Client: This site poses a mixed chemical problem. Greasy patches of phenylalanine, valine, leucine and proline lie beside arginines, an exposed aspartate and open stretches of backbone, so a binder has to bury hydrophobic surface and still answer charge and polarity. The target is a transcriptional regulator from Actinomycetes, and the binder is a 71-residue miniprotein.

Target sequence: MIADDKGAVPRGYRFADHVPYDTPDDLSELQGPTSGIVRVGPHIDTSQDPTYDLADASDLIALYSAVVRAGSADDHRRLLDRATLERLWPDLVLPHRCRETWTAHFPRLRTLGLRALSV

Starting binder, our first template: MKKVKGILEDDYGNYYLHILEIPGEPPIPNKVYFIKNPKIVEILKKNYNKFVIIKADKFGLFLEEILEILD

Here is the predicted structure of the unmutated complex.
Amino acid sequence: MIADDKGAVPRGYRFADHVPYDTPDDLSELQGPTSGIVRVGPHIDTSQDPTYDLADASDLIALYSAVVRAGSADDHRRLLDRATLERLWPDLVLPHRCRETWTAHFPRLRTLGLRALSV
Amino acid sequence: MKKVKGILEDDYGNYYLHILEIPGEPPIPNKVYFIKNPKIVEILKKNYNKFVIIKADKFGLFLEEILEILD
């Protein structure tokens, strides 16, 4: 048991090392919307108006970052478009292990580089 | 403006606040706020396991400001 029910965090425990990240089976499954307004569930965005305008570049990066990080494989299939994901990938704001999980499954993404979270 | 409790983590040189609790909201697995400002990181190091009131960016990706630290 890594943590007890009352939220005590053991010494040396890092959530970054244990967060489970889901991925689709194949990028070709990603045939989500490319235009219009998208609304997401509270497991992805808990704001009172969790809507994203796919024509707005900032909204699109935010949506894709949230869905990649927090979505299930089913969410990925419903909400992400492959070409859009590949175009945005360098700009997505993701925890390191999330990015590594996806690039390990999809080596094509690793070659696209990284621009977010500049060092 | 949002009241949160979380754990500061160093993610290979990129700090974020890993959220444990947002009062009045359902749990969100894997919610983090990335932190670019090192002054915010230092404040959170000194205020472990406390609720804080924060300002995040429009999309909730970055913690921009700590407005208040609660006991």
């Amino acid at each position: 048991m890594i943590a007890d029910d009352k939220g005590a965090v053991p010494r040396g425990y890092r959530f970054a090392d244990h967060v489970p990240y889901d991925t689709p089976d194949d990028l070709s499954e990603l045939q989500g919307p490319t235009s219009g307004i998208v609304r997401v569930g509270p497991h992805i965005d808990t704001s009172q108006d969790p809507t994203y305008d796919l024509a707005d570049a900032s909204d699109l990066i935010a949506l894709y970052s949230a869905v990649v990080r927090a979505g299930s494989a089913d969410d990925h299939r419903r909400l992400l478009d492959r070409a859009t994901l590949e175009r945005l990938w360098p700009d997505l704001v993701l925890p390191h292990r999330c990015r590594e999980t996806w690039t390990a499954h999809f080596p094509r993404l690793r070659t696209l580089g990284l621009r977010a979270l500049s060092v | 403006m949002k009241k949160v409790k979380g754990i500061l983590e160093d993610d290979y040189g990129n700090y974020y606040l890993h959220i444990l609790e947002i009062p009045g909201e359902p749990p969100i697995p894997n919610k983090v706020y990335f932190i670019k400002n090192p002054k915010i990181v230092e404040i959170l190091k000194k205020n472990y396991n406390k609720f804080v009131i924060i300002k995040a960016d429009k999309f909730g990706l970055f913690l921009e400001e700590i407005l208040e630290i609660l006991d």

Consultant: One caution first: the structures and the outcomes alike are computed, judged at the predicted interface, and nothing here is measured.

Client: Start with Ala56Glu, on a strand of the binder. What does this mutation do?

Consultant: With Ala56Glu the modelled interaction gets stronger, so the mutation joins the template. Ala56 has no steady contact, and Glu56 only brushes the target's Thr46 and Ser47. The whole binder shifts, however. Its His18 now reaches the target's Val19, and its Asn30 and Val32 engage the target's Arg69, while its Glu9 loses contacts with Arg14 and Phe15. The gain probably owes more to this resettling than to Glu56's own light touch.

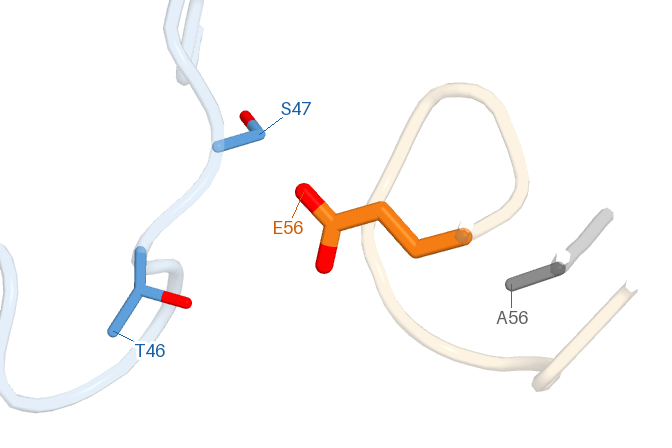
Ala56Glu in close-up, with the old side chain in gray, the new one in orange and the target's Thr46 and Ser47 in blue. In every panel, a dashed line is a polar contact in that particular model; the text goes by what most predictions agree on, which may be fewer bonds.

Client: The next step is Pro29Arg, in a binder loop. How does it fare?

Consultant: Pro29Arg is computed to be favorable, and the template now carries it too. Pro29 lightly touches the target's His43 and Ala70. Arg29 instead forms a salt bridge with the target's Asp22. A positive side chain meeting an exposed acid is the likely reason.

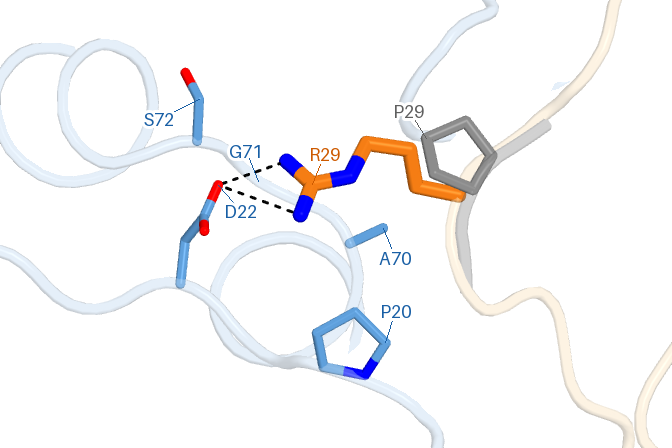
Pro29Arg beside the target's Pro20, Asp22, Ala70, Gly71 and Ser72.

Client: Now three mutations together: His18Asn on a strand, Ile28Val in a loop and Phe34Tyr on another strand.

Consultant: The modelled interaction gets much weaker, and the template stays as it is. In the template, His18 packs against the target's Phe15 and Val19, and Phe34 fills a pocket of Val93, Leu94, Pro95 and Leu117. Ile28 has no steady contact. For the triple mutant the prediction gives no reliable placement, so there are no new contacts to compare. Putting a polar hydroxyl among greasy residues may hurt, but the three changes can't be separated.

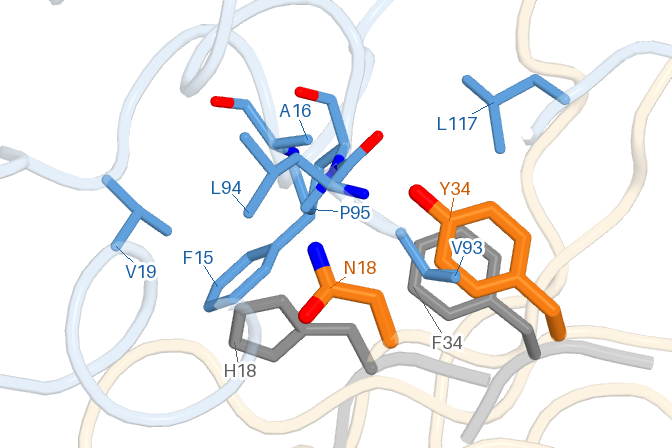
Phe34Tyr and His18Asn, with the target's Phe15, Ala16, Val19, Val93, Leu94, Pro95 and Leu117.

Client: What about Pro26Met, Tyr48Ser and Asn49Asp, all in loops?

Consultant: Together they are computed to be unfavorable, though not drastically so, and they are not kept. None of the three positions has a steady target contact before or after. The losses appear elsewhere on the binder: Ile7 leaves the target's Phe15, Glu9 leaves Ala16 and His18 leaves Val19. The contacts don't show which mutation is responsible.

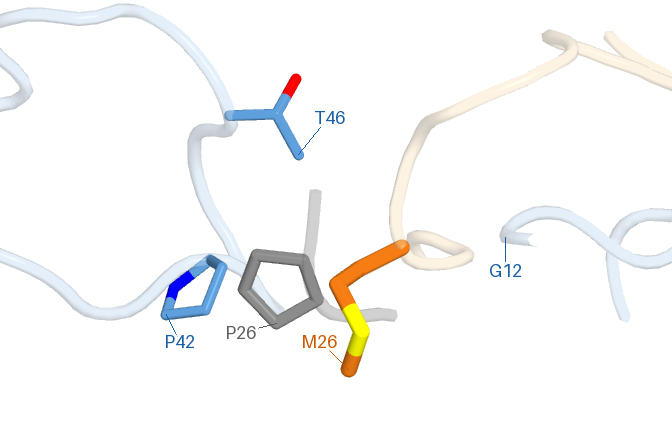
Pro26Met near the target's Gly12, Pro42 and Thr46.

Client: Another trio: Lys2Arg and Phe34Leu on strands, and Arg29Ile in a loop.

Consultant: This set weakens the modelled interaction severely, so the template is unchanged. Lys2 hydrogen-bonds to the target's Thr46, Arg29 holds its salt bridge to Asp22, and Phe34 packs into the Val93, Leu94, Pro95 and Leu117 pocket. The mutant has no dependable predicted placement. Isoleucine can't carry the charge that pairs with Asp22, which may contribute, but the blame can't be divided.

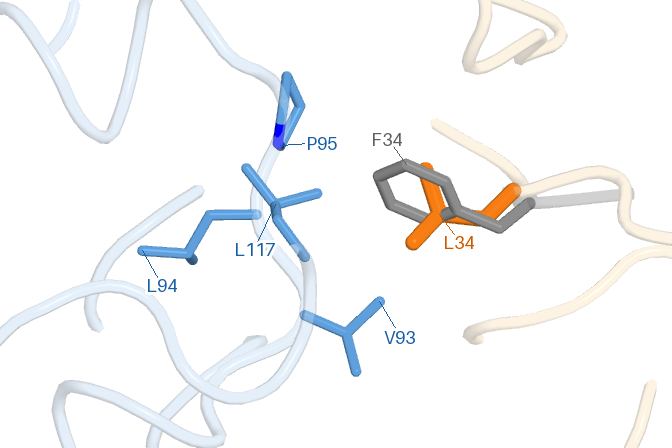
Phe34Leu against the target's Val93, Leu94, Pro95 and Leu117.

Client: Then Arg29Trp alone, in that same loop.

Consultant: Arg29Trp is computed to be strongly unfavorable, and the arginine stays. The salt bridge with the target's Asp22 disappears, and Trp29 merely grazes His43 and Ala70. Next door, the binder's Asn30 picks up Ala70 but loses Tyr21 and a hydrogen bond to the backbone of Pro20. As this is a single mutation, the loss belongs to it, and the missing charge is the likeliest cause.

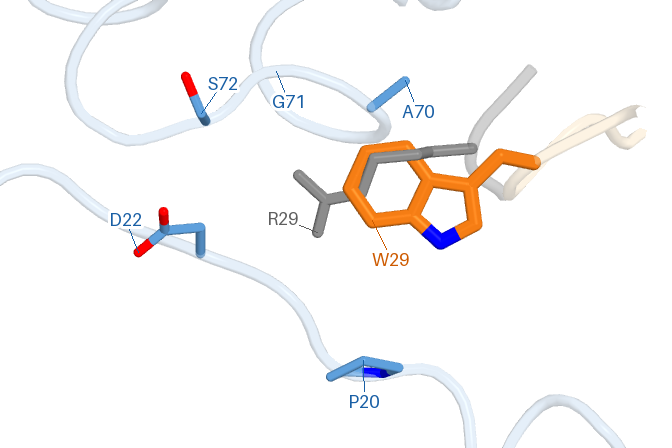
Arg29Trp beside the target's Pro20, Asp22, Ala70, Gly71 and Ser72.

Client: Next come Ile28Asp, Arg29Leu and Phe59Lys, all in loops.

Consultant: The modelled interaction falls sharply, and none of these goes forward. Arg29 gives up its partner, the target's Asp22, and Phe59 gives up its packing on Tyr52, Asp59 and Ala62. Ile28 has no steady contact to lose. No trustworthy arrangement emerges for the mutant. Losing the positive charge at 29 plausibly matters, but the shares of the other two remain unknown.

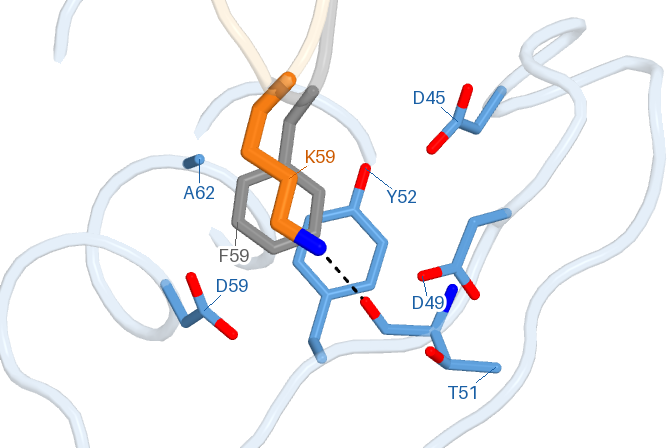
Phe59Lys near the target's Asp45, Asp49, Thr51, Tyr52, Asp59 and Ala62.

Client: And Asn14Ile with Tyr16Arg, both on a strand, plus Asn30Asp in a loop?

Consultant: This combination is predicted to be far weaker than the template, which stands. Asn14 packs on the target's Leu117 and Tyr16 on Pro95. Asn30 does more: its side chain hydrogen-bonds to the backbone of Pro20 and Arg69, and it packs on Tyr21. The mutant's placement is too uncertain to read. Any of the three could be at fault.

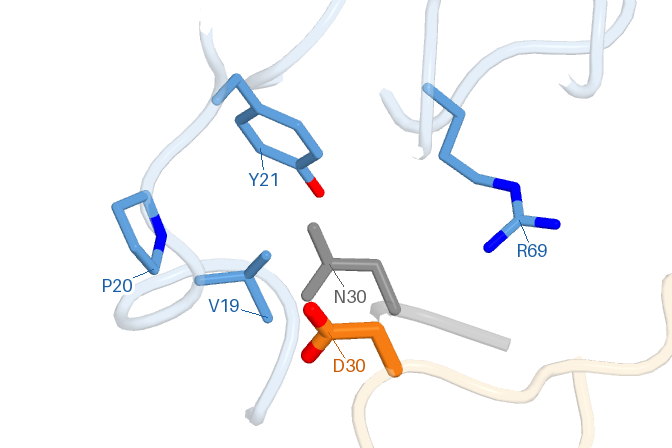
Asn30Asp with the target's Val19, Pro20, Tyr21 and Arg69.

Client: Phe34Ile comes next, on its own, at the strand position that has already appeared in two trios.

Consultant: It makes the modelled interaction much weaker, so Phe34 remains. The phenylalanine packs on the target's Val93, Leu94, Pro95 and Leu117, while the isoleucine version gives no firm picture of the interface. Isoleucine is also greasy, so hydrophobicity alone does not seem to be enough. The size and flat aromatic ring of phenylalanine probably count.

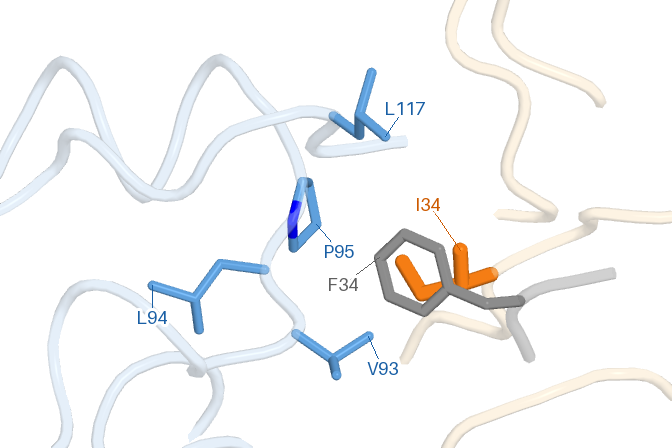
Phe34Ile against the target's Val93, Leu94, Pro95 and Leu117.

Client: Asp11Glu is a small step, on the first strand: same charge, longer side chain.

Consultant: Even so, it is computed to be unfavorable, and Asp11 is retained. Both side chains pack on the target's Pro95 and His96, and both hydrogen-bond to the backbone of His96. The listed contacts therefore don't explain the drop. The extra length may fit less well, but that is only a guess.

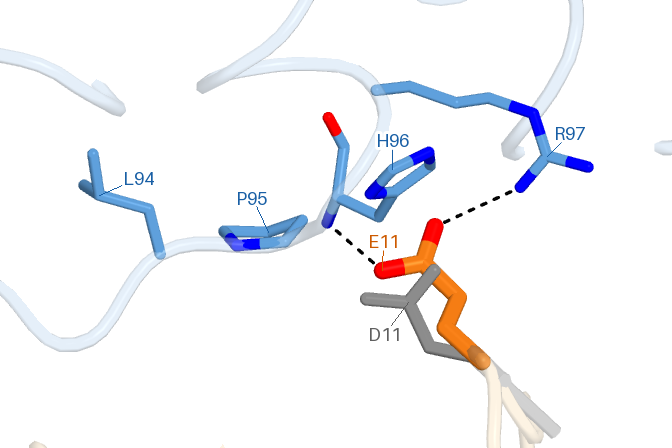
Asp11Glu beside the target's Leu94, Pro95, His96 and Arg97.

Client: Glu25Arg reverses a charge in a loop. What happens?

Consultant: The interaction gets weaker in the model, and the template keeps Glu25. Either side chain just skims the target's Thr46, and the binder's Leu61 even gains packing on Ala62. Nothing in these contacts accounts for the result.

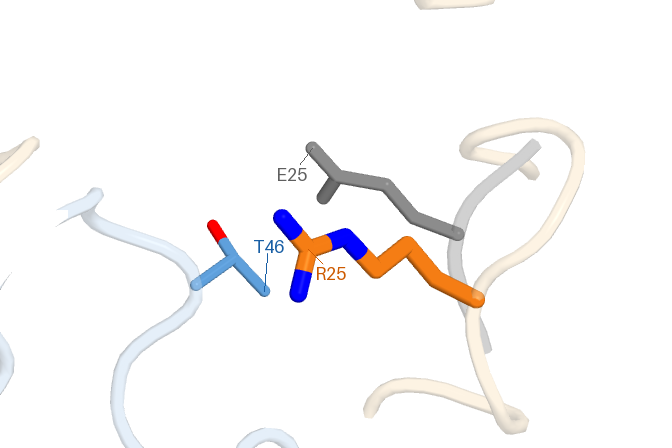
Glu25Arg near the target's Thr46.

Client: Glu9Arg is another charge reversal, this time on the first strand.

Consultant: Here the predicted loss is large, and the mutation is dropped. Glu9 has a salt bridge with the target's Arg14 and also hydrogen-bonds to the backbone of Ala16. Arg9 turns to a different partner, Asp17, and forms a salt bridge there. Meanwhile the binder's Lys2 loses a hydrogen bond to the backbone of Thr46, and His18 loses Phe15. Placing a positive charge near Arg14 is a likely cost that the new salt bridge doesn't repay.

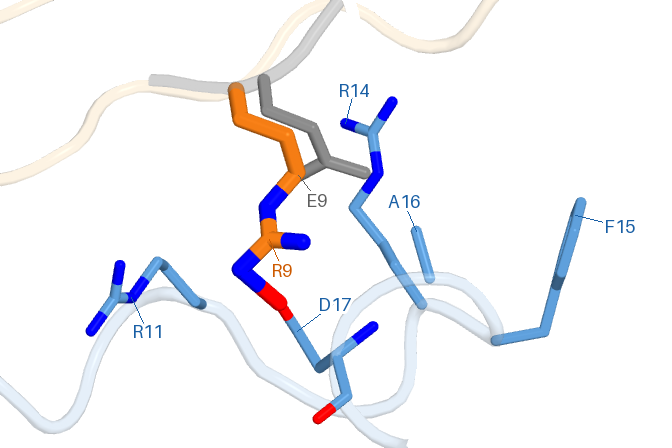
Glu9Arg with the target's Arg11, Arg14, Phe15, Ala16 and Asp17.

Client: Now Asn37Asp, Tyr48Gln and Phe59Ser, three loop mutations at once.

Consultant: The modelled interaction gets stronger, and all three enter the template. Positions 37 and 48 have no steady contact before or after. Phe59 packs on the target's Tyr52, Asp59 and Ala62, whereas Ser59 only brushes Ala62. The binder's Lys58 also loses its salt bridge with Asp59, but Leu61 gains packing on Ala62 and Ser65. That partial exchange doesn't clearly explain the improvement, and no single mutation can claim it.

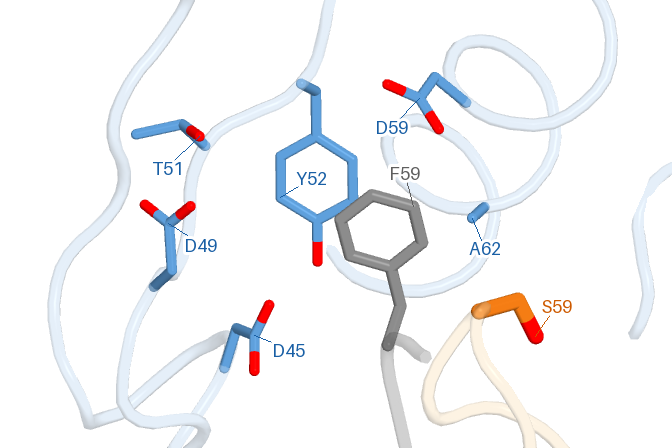
Phe59Ser near the target's Asp45, Asp49, Thr51, Tyr52, Asp59 and Ala62.

Client: Against that template, what do Arg29His, Phe34Trp and Phe62Leu do? Positions 29 and 62 are in loops, 34 on a strand.

Consultant: As a group they are strongly unfavorable by computation, so the template holds. Arg29 pairs with the target's Asp22, Phe34 packs on Val93, Leu94, Pro95 and Leu117, and Phe62 shares Val93 and Leu117. The mutant yields no settled interface. Tryptophan may be too bulky for a space that suits phenylalanine, though the grouping leaves this untested.

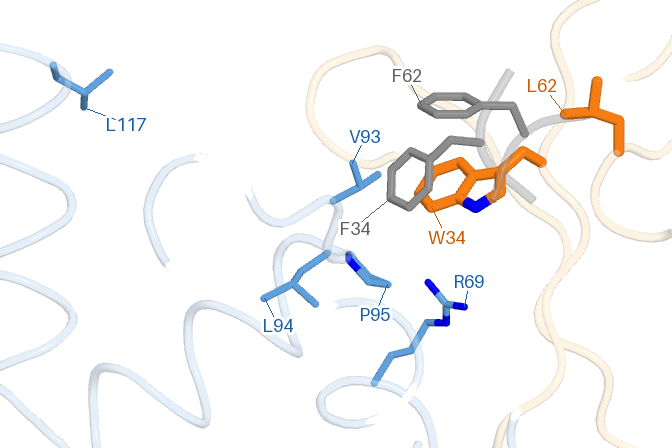
Phe34Trp and Phe62Leu with the target's Arg69, Val93, Leu94, Pro95 and Leu117.

Client: Val32Ala trims a strand residue.

Consultant: That trim weakens the modelled interaction, and Val32 stays. Valine packs on the target's Arg69 and Pro95, while alanine only touches Arg69 lightly. The binder's Arg29 gains a hydrogen bond to the backbone of Pro20, but Glu9 loses one to the backbone of Ala16. Less greasy surface at 32 is the simplest explanation.

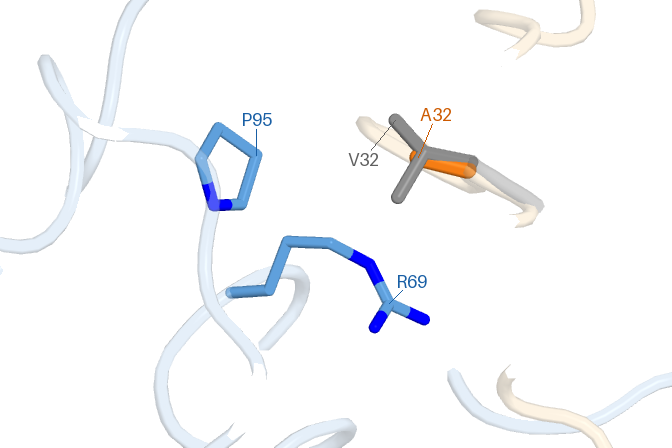
Val32Ala beside the target's Arg69 and Pro95.

Client: Finally, Asp11Asn, which keeps the size and removes the charge.

Consultant: It is predicted to be much weaker, and the template is unchanged. Asp11 packs on the target's Pro95 and His96 and hydrogen-bonds to the backbone of His96. With asparagine, no reliable interface is predicted. The negative charge itself therefore seems to matter.

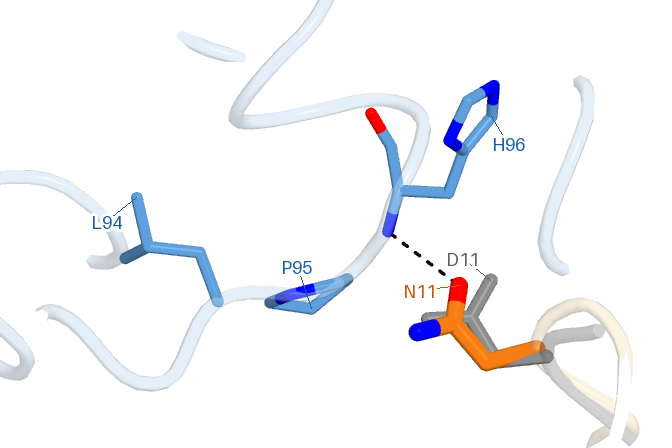
Asp11Asn with the target's Leu94, Pro95 and His96.

Client: So which design ends up as the overall best?

Consultant: It is the template carrying Ala56Glu, Pro29Arg, Asn37Asp, Tyr48Gln and Phe59Ser, and its modelled interaction is far stronger than the starting design's.

Final binder: MKKVKGILEDDYGNYYLHILEIPGEPPIRNKVYFIKDPKIVEILKKNQNKFVIIKEDKSGLFLEEILEILD

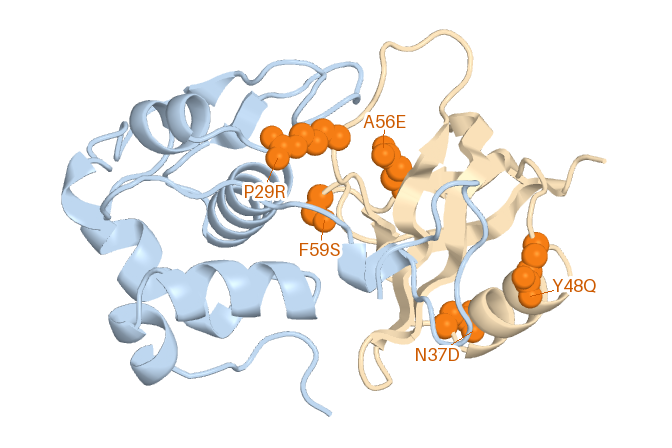
The whole final complex, with the target in pale blue, the binder in pale orange and the side chains that differ from the start as orange spheres.

Client: What does this target want from a binder?

Consultant: The predictions favor a phenylalanine at 34, packed among the target's Val93, Leu94, Pro95 and Leu117. Isoleucine fails there alone, and tyrosine, leucine and tryptophan appear only in losing groups. Position 29 favors arginine, facing Asp22: proline is weaker and tryptophan much weaker, while isoleucine, leucine and histidine fall in losing groups.

On the first strand, acids are favored. Glu9 sits near Arg14 and should not become arginine. Asp11, at Pro95 and His96, suits neither a longer acid nor a neutral amide. Val32 should keep its greasy bulk against Arg69 and Pro95, and Glu25 is better left alone, for reasons the contacts don't show.

Asn30, with its hydrogen bonds to the backbone of Pro20 and Arg69, looks worth keeping, as do Asn14, Tyr16, His18 and Phe62, but these were changed only in groups, so that advice is tentative. The edge around 37, 48 and 59 seems more tolerant. Serine at 59 is acceptable within its winning group, although lysine there belongs to a losing one. Even residues without contacts deserve care, since changing 26, 48 and 49 together weakens the prediction.